Designing a minibinder against a BrnT family toxin

This site on a bacterial BrnT family toxin poses a mixed chemical problem. Greasy phenylalanine and methionine side chains lie among charged residues and loops with exposed backbone. A binder has to cover the oily parts while making up for the water it strips from the polar ones.

The target sequence: MFKFEWDDQKAASNLRKHGVSFDEAVSVFGDAMALTFADTDHTEVEDRSRTYGMSNKARLLVVIHTERRNGTRIISARKATRYEKGIYKNG

The starting binder, 75 residues long: DKELTEEEEKELEELEDKIDEALENGDLKEFKKYFKKAQEILKDNKLSRIFLAHKFKSKYRKKFGTKNLREVFAQ

All structures and binding outcomes here are computed predictions, and none has been measured.

The binder's third helix makes most of the starting interface. Its Ile50 and Phe51 cover target Phe2, Phe4 and Phe29, its His54 hydrogen bonds to target Glu67, and its Lys57 and Arg61 reach the target's backbone. The fourth helix lies against target Ala32 and Met33. Each variant is made from the baseline, the best binder so far, and every change is to the binder.

True or false: valine in place of Phe51 would outperform the baseline in binding the target.

Result: False, it is predicted to do far worse. The phenylalanine ring rests against target Phe2, Phe4, Asn70 and Gly71, whereas the valine variant has no reliable docked position. A short, branched side chain probably cannot span this aromatic patch.

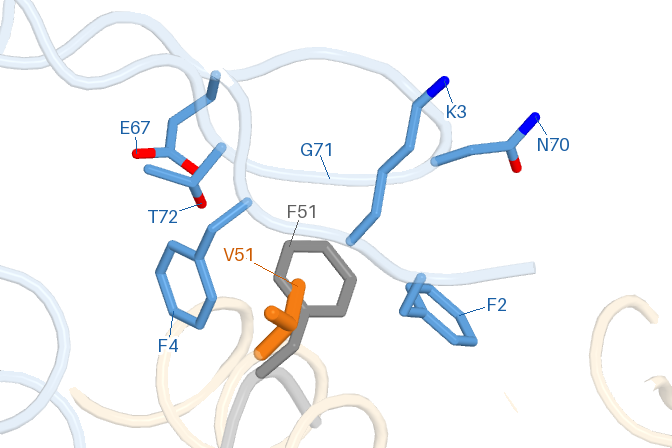
Valine (orange) in place of binder Phe51 (gray), with target residues including Phe2, Phe4 and Gly71 in blue. In every panel, a dashed line is a polar contact in that particular model; the discussion ignores those that don't recur across predictions.

Is the variant with arginine in place of Lys57 worse at binding than the baseline?

Result: No, it is predicted to be better, and it becomes the baseline. Lysine hydrogen bonds to the backbone of target Asp31 and touches Ala32. Arginine keeps both contacts, adds a bond to the backbone of target Phe29 and reaches Ala34, probably because its broad guanidinium group can serve several carbonyls at once. Elsewhere, binder Gln75 meets target Gly30, while binder Ser48 leaves target Phe2.

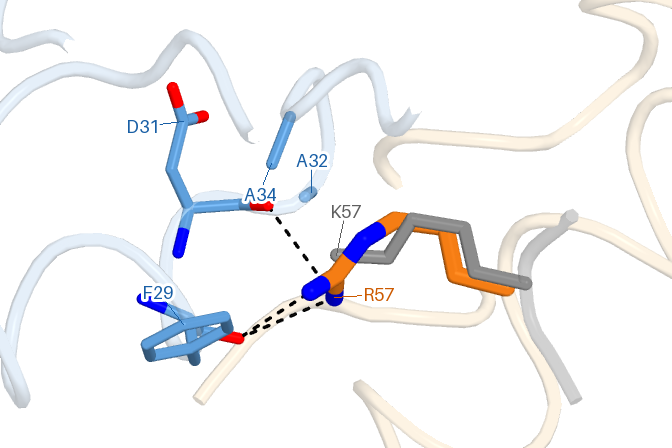
Arginine in place of Lys57, beside target Phe29, Asp31, Ala32 and Ala34.

Were the binder to carry methionine in place of Arg61, how would it fare?

Result: Likely far worse than the baseline. Arg61 hydrogen bonds to the backbone of target Met33 and leans on Leu35. Methionine is long but cannot donate that bond, which may be why no dependable complex emerges.

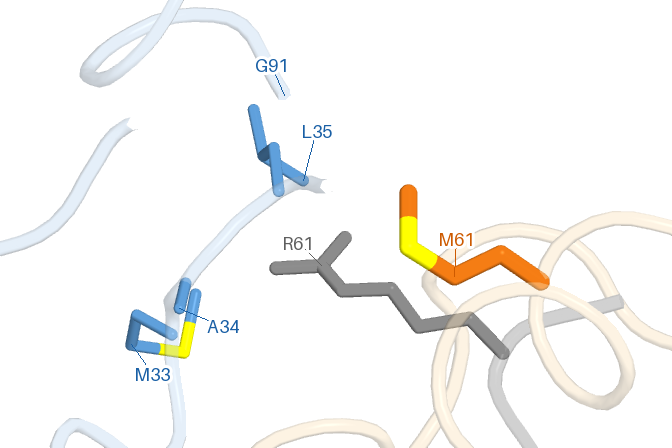
Methionine in place of Arg61, near target Met33, Ala34, Leu35 and Gly91.

True or false: phenylalanine in place of Arg61 would beat the baseline.

Result: False, predicted binding is far worse, and the binder's placement is again uncertain. A ring could in principle cover target Leu35, but it too gives up the bond to Met33, suggesting that hydrophobic bulk is not enough here.

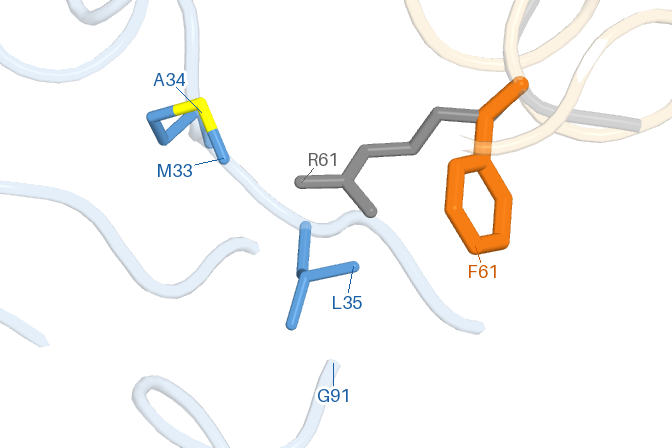
Phenylalanine in place of Arg61, laid onto the earlier pose near target Met33 and Leu35.

Does tyrosine in place of Phe51 make binding worse?

Result: No, modelled binding improves, and the change is kept. Both rings touch target Phe2, Phe4 and Gly71, so the contacts do not explain the gain. The added hydroxyl may suit the polar loop around Gly71.

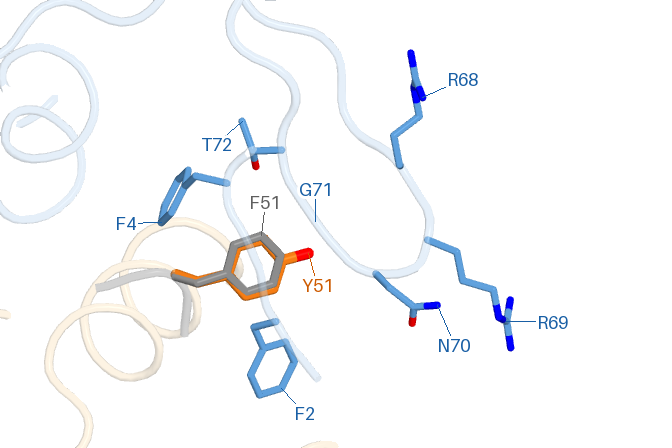
Tyrosine in place of Phe51, with target Phe2, Phe4, Asn70 and Gly71.

How would the binder fare with arginine in place of Phe73?

Result: Likely far worse than the baseline. Phe73, on the fourth helix, covers target Ala32, and with arginine the binder finds no convincing fit. A charged group is probably a poor partner for alanine's methyl group.

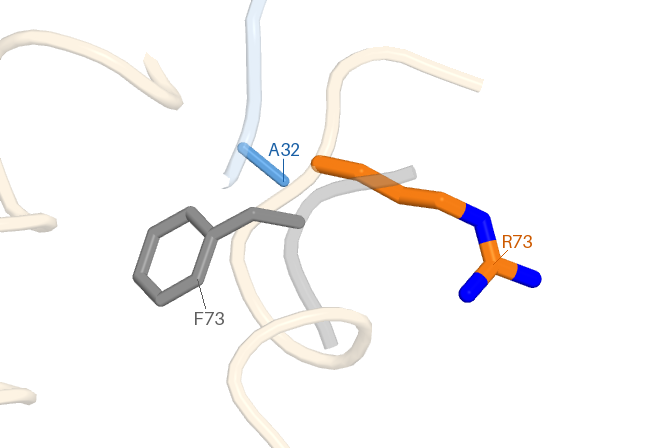
Arginine in place of Phe73, beside target Ala32.

True or false: glutamate in place of Leu47 would outperform the baseline.

Result: True, it is predicted to bind better, and it is carried forward. Leucine only grazes target Phe4 and Val26. Glutamate lies against target Phe2 and Phe4 and hydrogen bonds to the Phe4 backbone, presumably through the amide NH. That seems to outweigh the loss of a bond from binder Arg61 to the backbone of target Ala34.

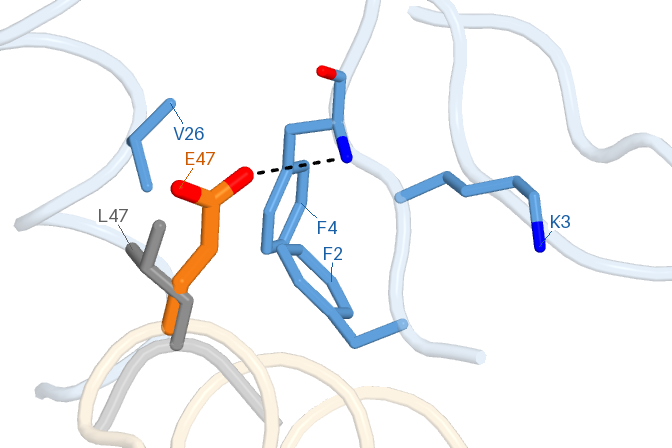
Glutamate in place of Leu47, with target Phe2, Lys3, Phe4 and Val26.

Is the variant with methionine in place of Tyr51 worse than the baseline?

Result: Yes, its computed binding is far worse. Methionine keeps tyrosine's contacts with target Phe2, Phe4 and Gly71 and adds Thr72, but binder His54 stops packing against target Glu67. A flexible chain may seat the helix less well than a flat ring does.

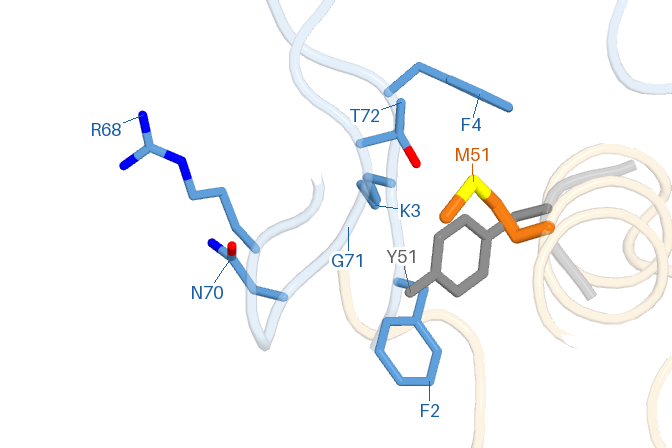
Methionine in place of Tyr51, among target Phe2, Phe4, Gly71 and Thr72.

Were the binder to carry glutamine in place of Tyr51 and tryptophan in place of Arg57, how would it fare?

Result: Likely far worse, with no trustworthy bound arrangement. The variant gives up both the ring against target Phe2 and Phe4 and arginine's bonds to the backbone of target Phe29 and Asp31. Either loss could be responsible.

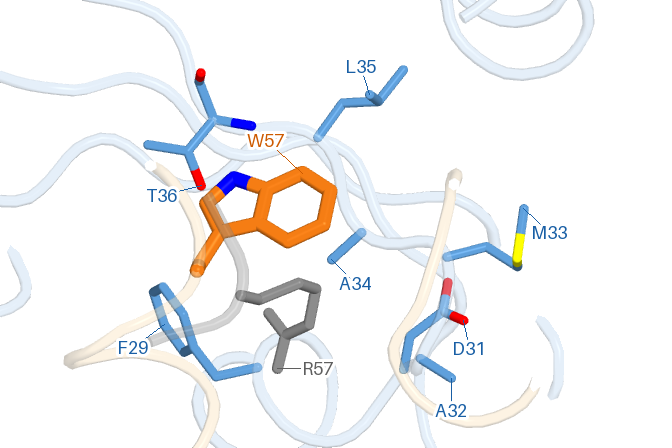
Tryptophan in place of Arg57, laid onto the earlier pose near target Phe29, Asp31 and Ala34.

True or false: leucine in place of Lys46 would improve on the baseline.

Result: False, it is expected to bind far worse, and its docking is unresolved. Lys46 has no lasting contact with the target, so the contacts offer no explanation. An effect on the binder's own fold is possible.

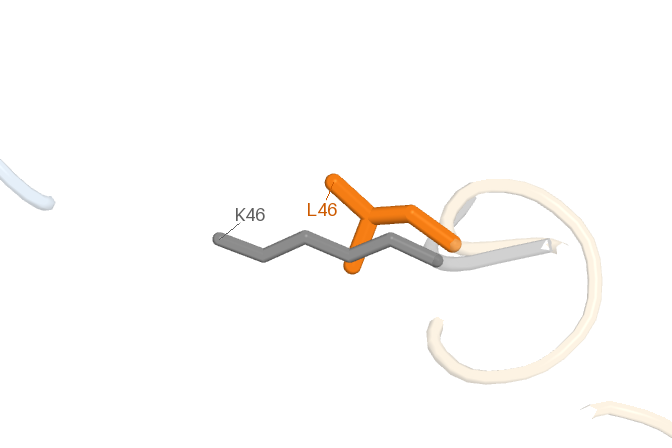
Leucine in place of Lys46, laid onto the earlier pose, with no target residue close enough to draw.

Is binding worse with alanine in place of Arg57?

Result: Yes, far worse in the prediction, which yields no settled complex. Arginine bonds to the backbone of target Phe29 and Asp31 and rests on Ala32 and Ala34. A methyl group cannot make those bonds and probably leaves this stretch unanchored.

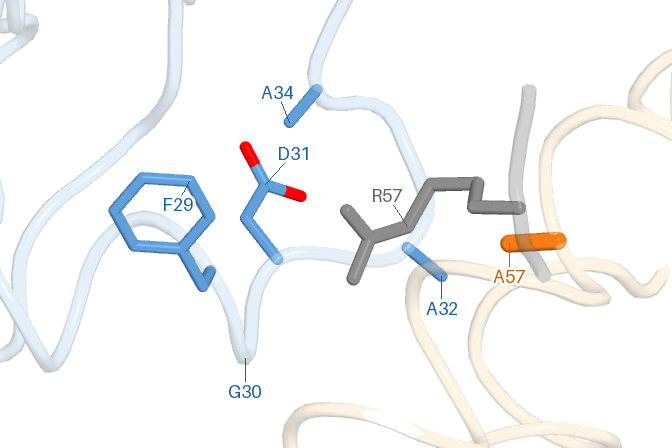
Alanine in place of Arg57, facing target Phe29, Asp31, Ala32 and Ala34.

How would a binder with arginine in place of Tyr51 compare with the baseline?

Result: Likely far worse. Arginine still touches target Phe4 and Gly71 but trades Phe2 for Lys3, and binder His54 loses its packing against target Glu67. Removing the ring and setting a positive charge near a lysine may both be costly.

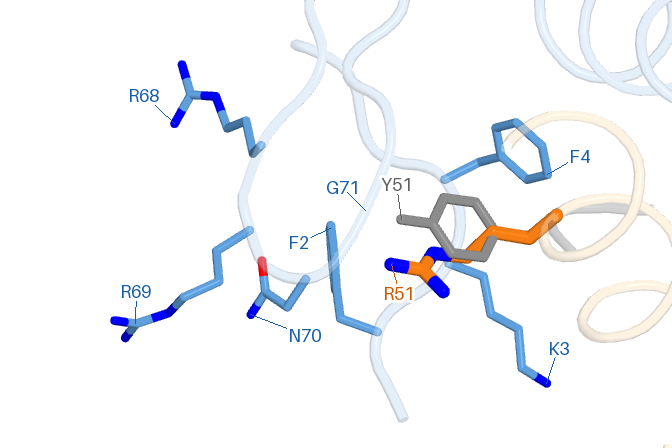
Arginine in place of Tyr51, with target Phe2, Lys3, Phe4 and Gly71.

True or false: glutamine in place of both Glu13 and Ser58 would outperform the baseline.

Result: True, predicted binding is better, and both changes are kept. Ser58 hardly reaches target Thr36, while the longer glutamine lies against both Leu35 and Thr36. Binder Arg61 also regains its bond to the backbone of target Ala34. Position 13, on the first helix, has no persistent target contact either way. Gln58 is thus the likelier contributor, though neither change is tested alone.

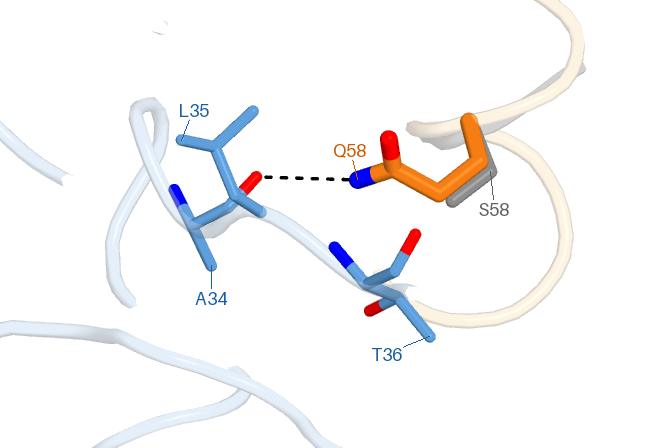
Glutamine in place of Ser58, beside target Ala34, Leu35 and Thr36.

Is the variant with only tryptophan in place of Arg57 worse than the baseline?

Result: Yes, it is predicted to be far worse, and it cannot be placed reliably even with binder Tyr51 intact. Tryptophan's rigid ring and single NH probably cannot reproduce arginine's bridge between the backbones of target Phe29 and Asp31.

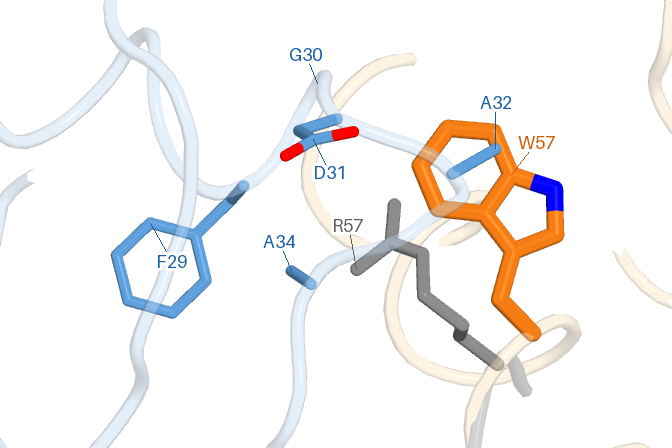
Tryptophan in place of Arg57, near target Phe29, Gly30, Asp31 and Ala34.

Were the binder to carry arginine in place of Lys63, how would it fare?

Result: Likely on par with the baseline, which stays as it is. Neither side chain engages the target consistently, and the positive charge is preserved.

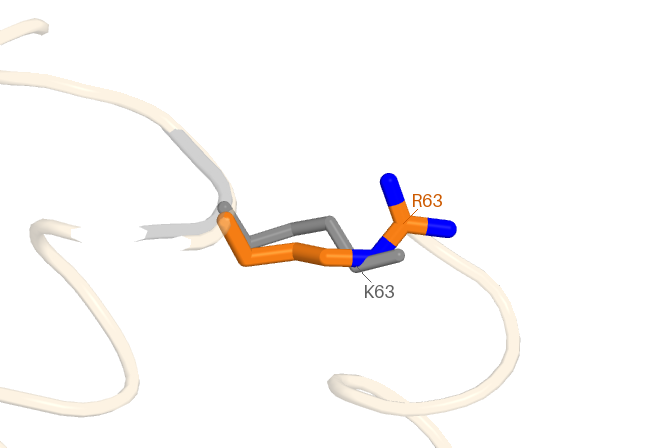
Arginine in place of Lys63, with no target residue near enough to show.

True or false: histidine in place of Glu3, together with methionine in place of Ile50, would beat the baseline.

Result: False, the pair is predicted to bind worse. Like isoleucine, methionine touches target Phe4, Phe29 and Gly30, and binder position 3 stays out of steady contact. The surroundings shift, however. Binder Leu4 meets target Met1, and binder Ser48 and Tyr51 engage target Phe2. Meanwhile binder Glu47 and Tyr51 lose the baseline's backbone bonds to target Lys3 and Gly71, respectively, and Tyr51 leaves Lys3. Those losses may outweigh the gains, but neither change can be blamed alone.

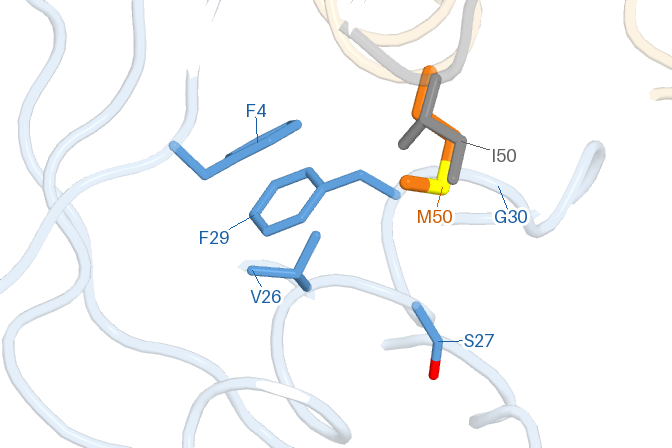
Methionine in place of Ile50, with target Phe4, Val26, Phe29 and Gly30.

Is binding worse with leucine in place of Glu47 and methionine in place of Arg57?

Result: Yes, it is computed to be far worse, with no clear binding mode. Glu47 bonds to the backbone of target Lys3 and Phe4, and Arg57 to that of target Phe29 and Asp31. The nonpolar replacements presumably release both anchors, though their separate costs are unknown.

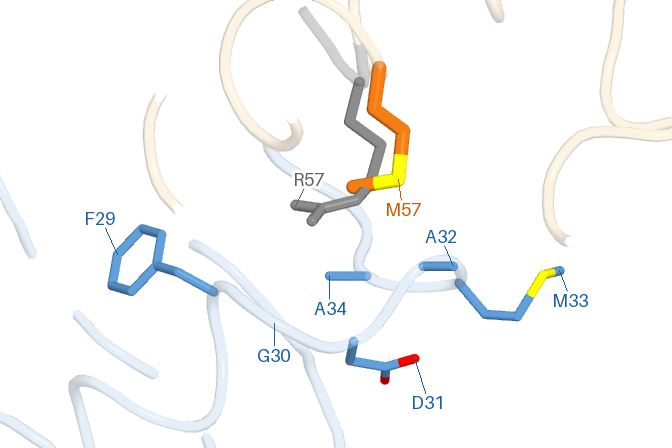
Methionine in place of Arg57, beside target Phe29, Asp31 and Ala34.

How would the binder fare with phenylalanine in place of Glu3?

Result: Likely worse than the baseline. Glu3 sits in a binder loop with no stable hold on the target, whereas phenylalanine reaches target Met1. Yet the backbone bonds from binder Glu47 to target Lys3 and from binder Tyr51 to target Gly71 disappear. The new peripheral contact may nudge the main interface out of alignment.

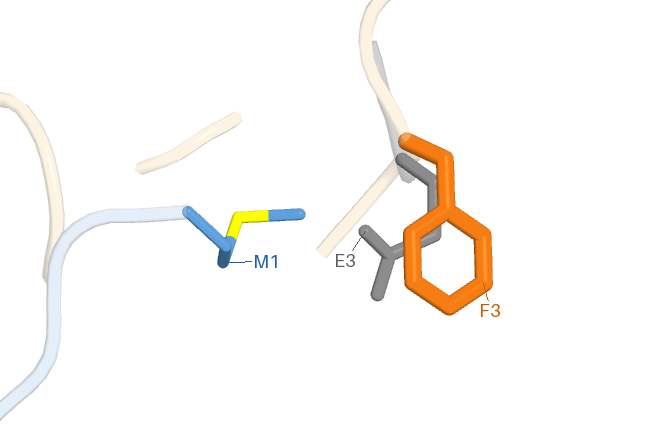
Phenylalanine in place of Glu3, next to target Met1.

True or false: leucine in place of Ile50 would outperform the baseline.

Result: False, it is predicted to underperform. Leucine keeps target Phe4 and Phe29 but exchanges Gly30 for Val26. Binder Glu47 lets go of target Lys3, and binder Tyr51 loses its bond to target Gly71. The two side chains are isomers, so the branching of isoleucine probably fits this surface better.

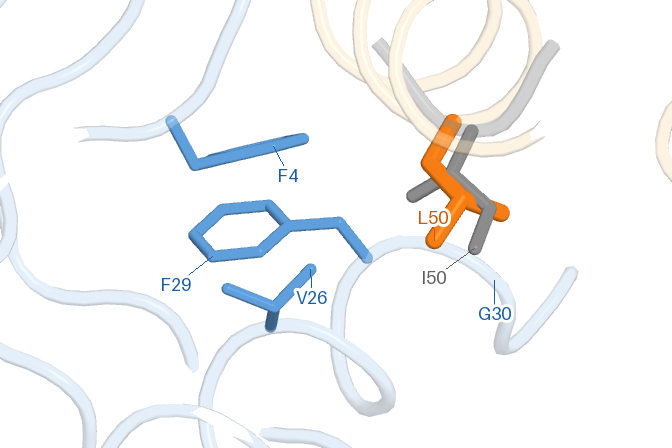
Leucine in place of Ile50, among target Phe4, Val26, Phe29 and Gly30.

The best design overall carries Gln13, Glu47, Tyr51, Arg57 and Gln58. It is predicted to bind far better than the starting binder, and its interface is modelled with confidence.

Its sequence: DKELTEEEEKELQELEDKIDEALENGDLKEFKKYFKKAQEILKDNKESRIYLAHKFRQKYRKKFGTKNLREVFAQ

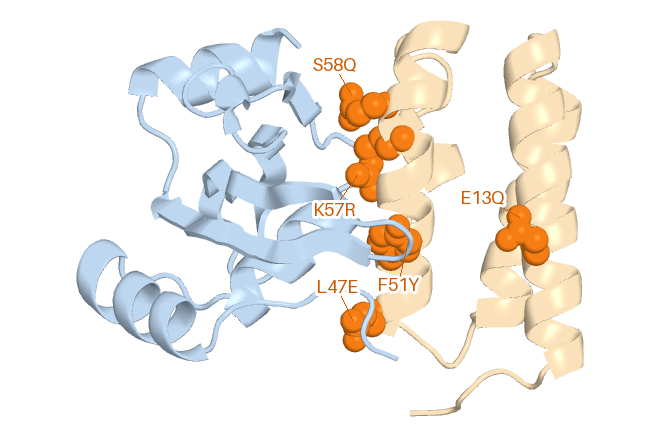
The whole final complex, with the target pale blue, the binder pale orange and the side chains that differ from the start as orange spheres.

The predictions favor a helix that combines closely fitted hydrophobic side chains with hydrogen bonds to the target's backbone. Around target Phe4, they favor isoleucine at binder position 50 and an aromatic ring at 51, preferably tyrosine, which in the final complex also bonds to target Gly71. Glutamate at binder position 47 holds the backbone of target Lys3 and Phe4, while binder His54, never varied, pairs with target Glu67.

Farther along, they favor arginines at binder positions 57 and 61, the first for the backbone of target Phe29 and Asp31, the second for that of Met33, Ala34 and Gly91. Binder Gln58 probably helps by covering target Leu35 and Thr36. From the fourth helix, Phe73 supplies a nonpolar face for target Ala32, while binder Leu69 and Arg70 rest on target Met33.

The predictions argue against replacing the arginines at 57 and 61 with hydrophobic residues, removing the ring at 51, or putting arginine at 73 or leucine at 46. They also disfavor extra contacts at the rim when these come at the expense of the central backbone bonds.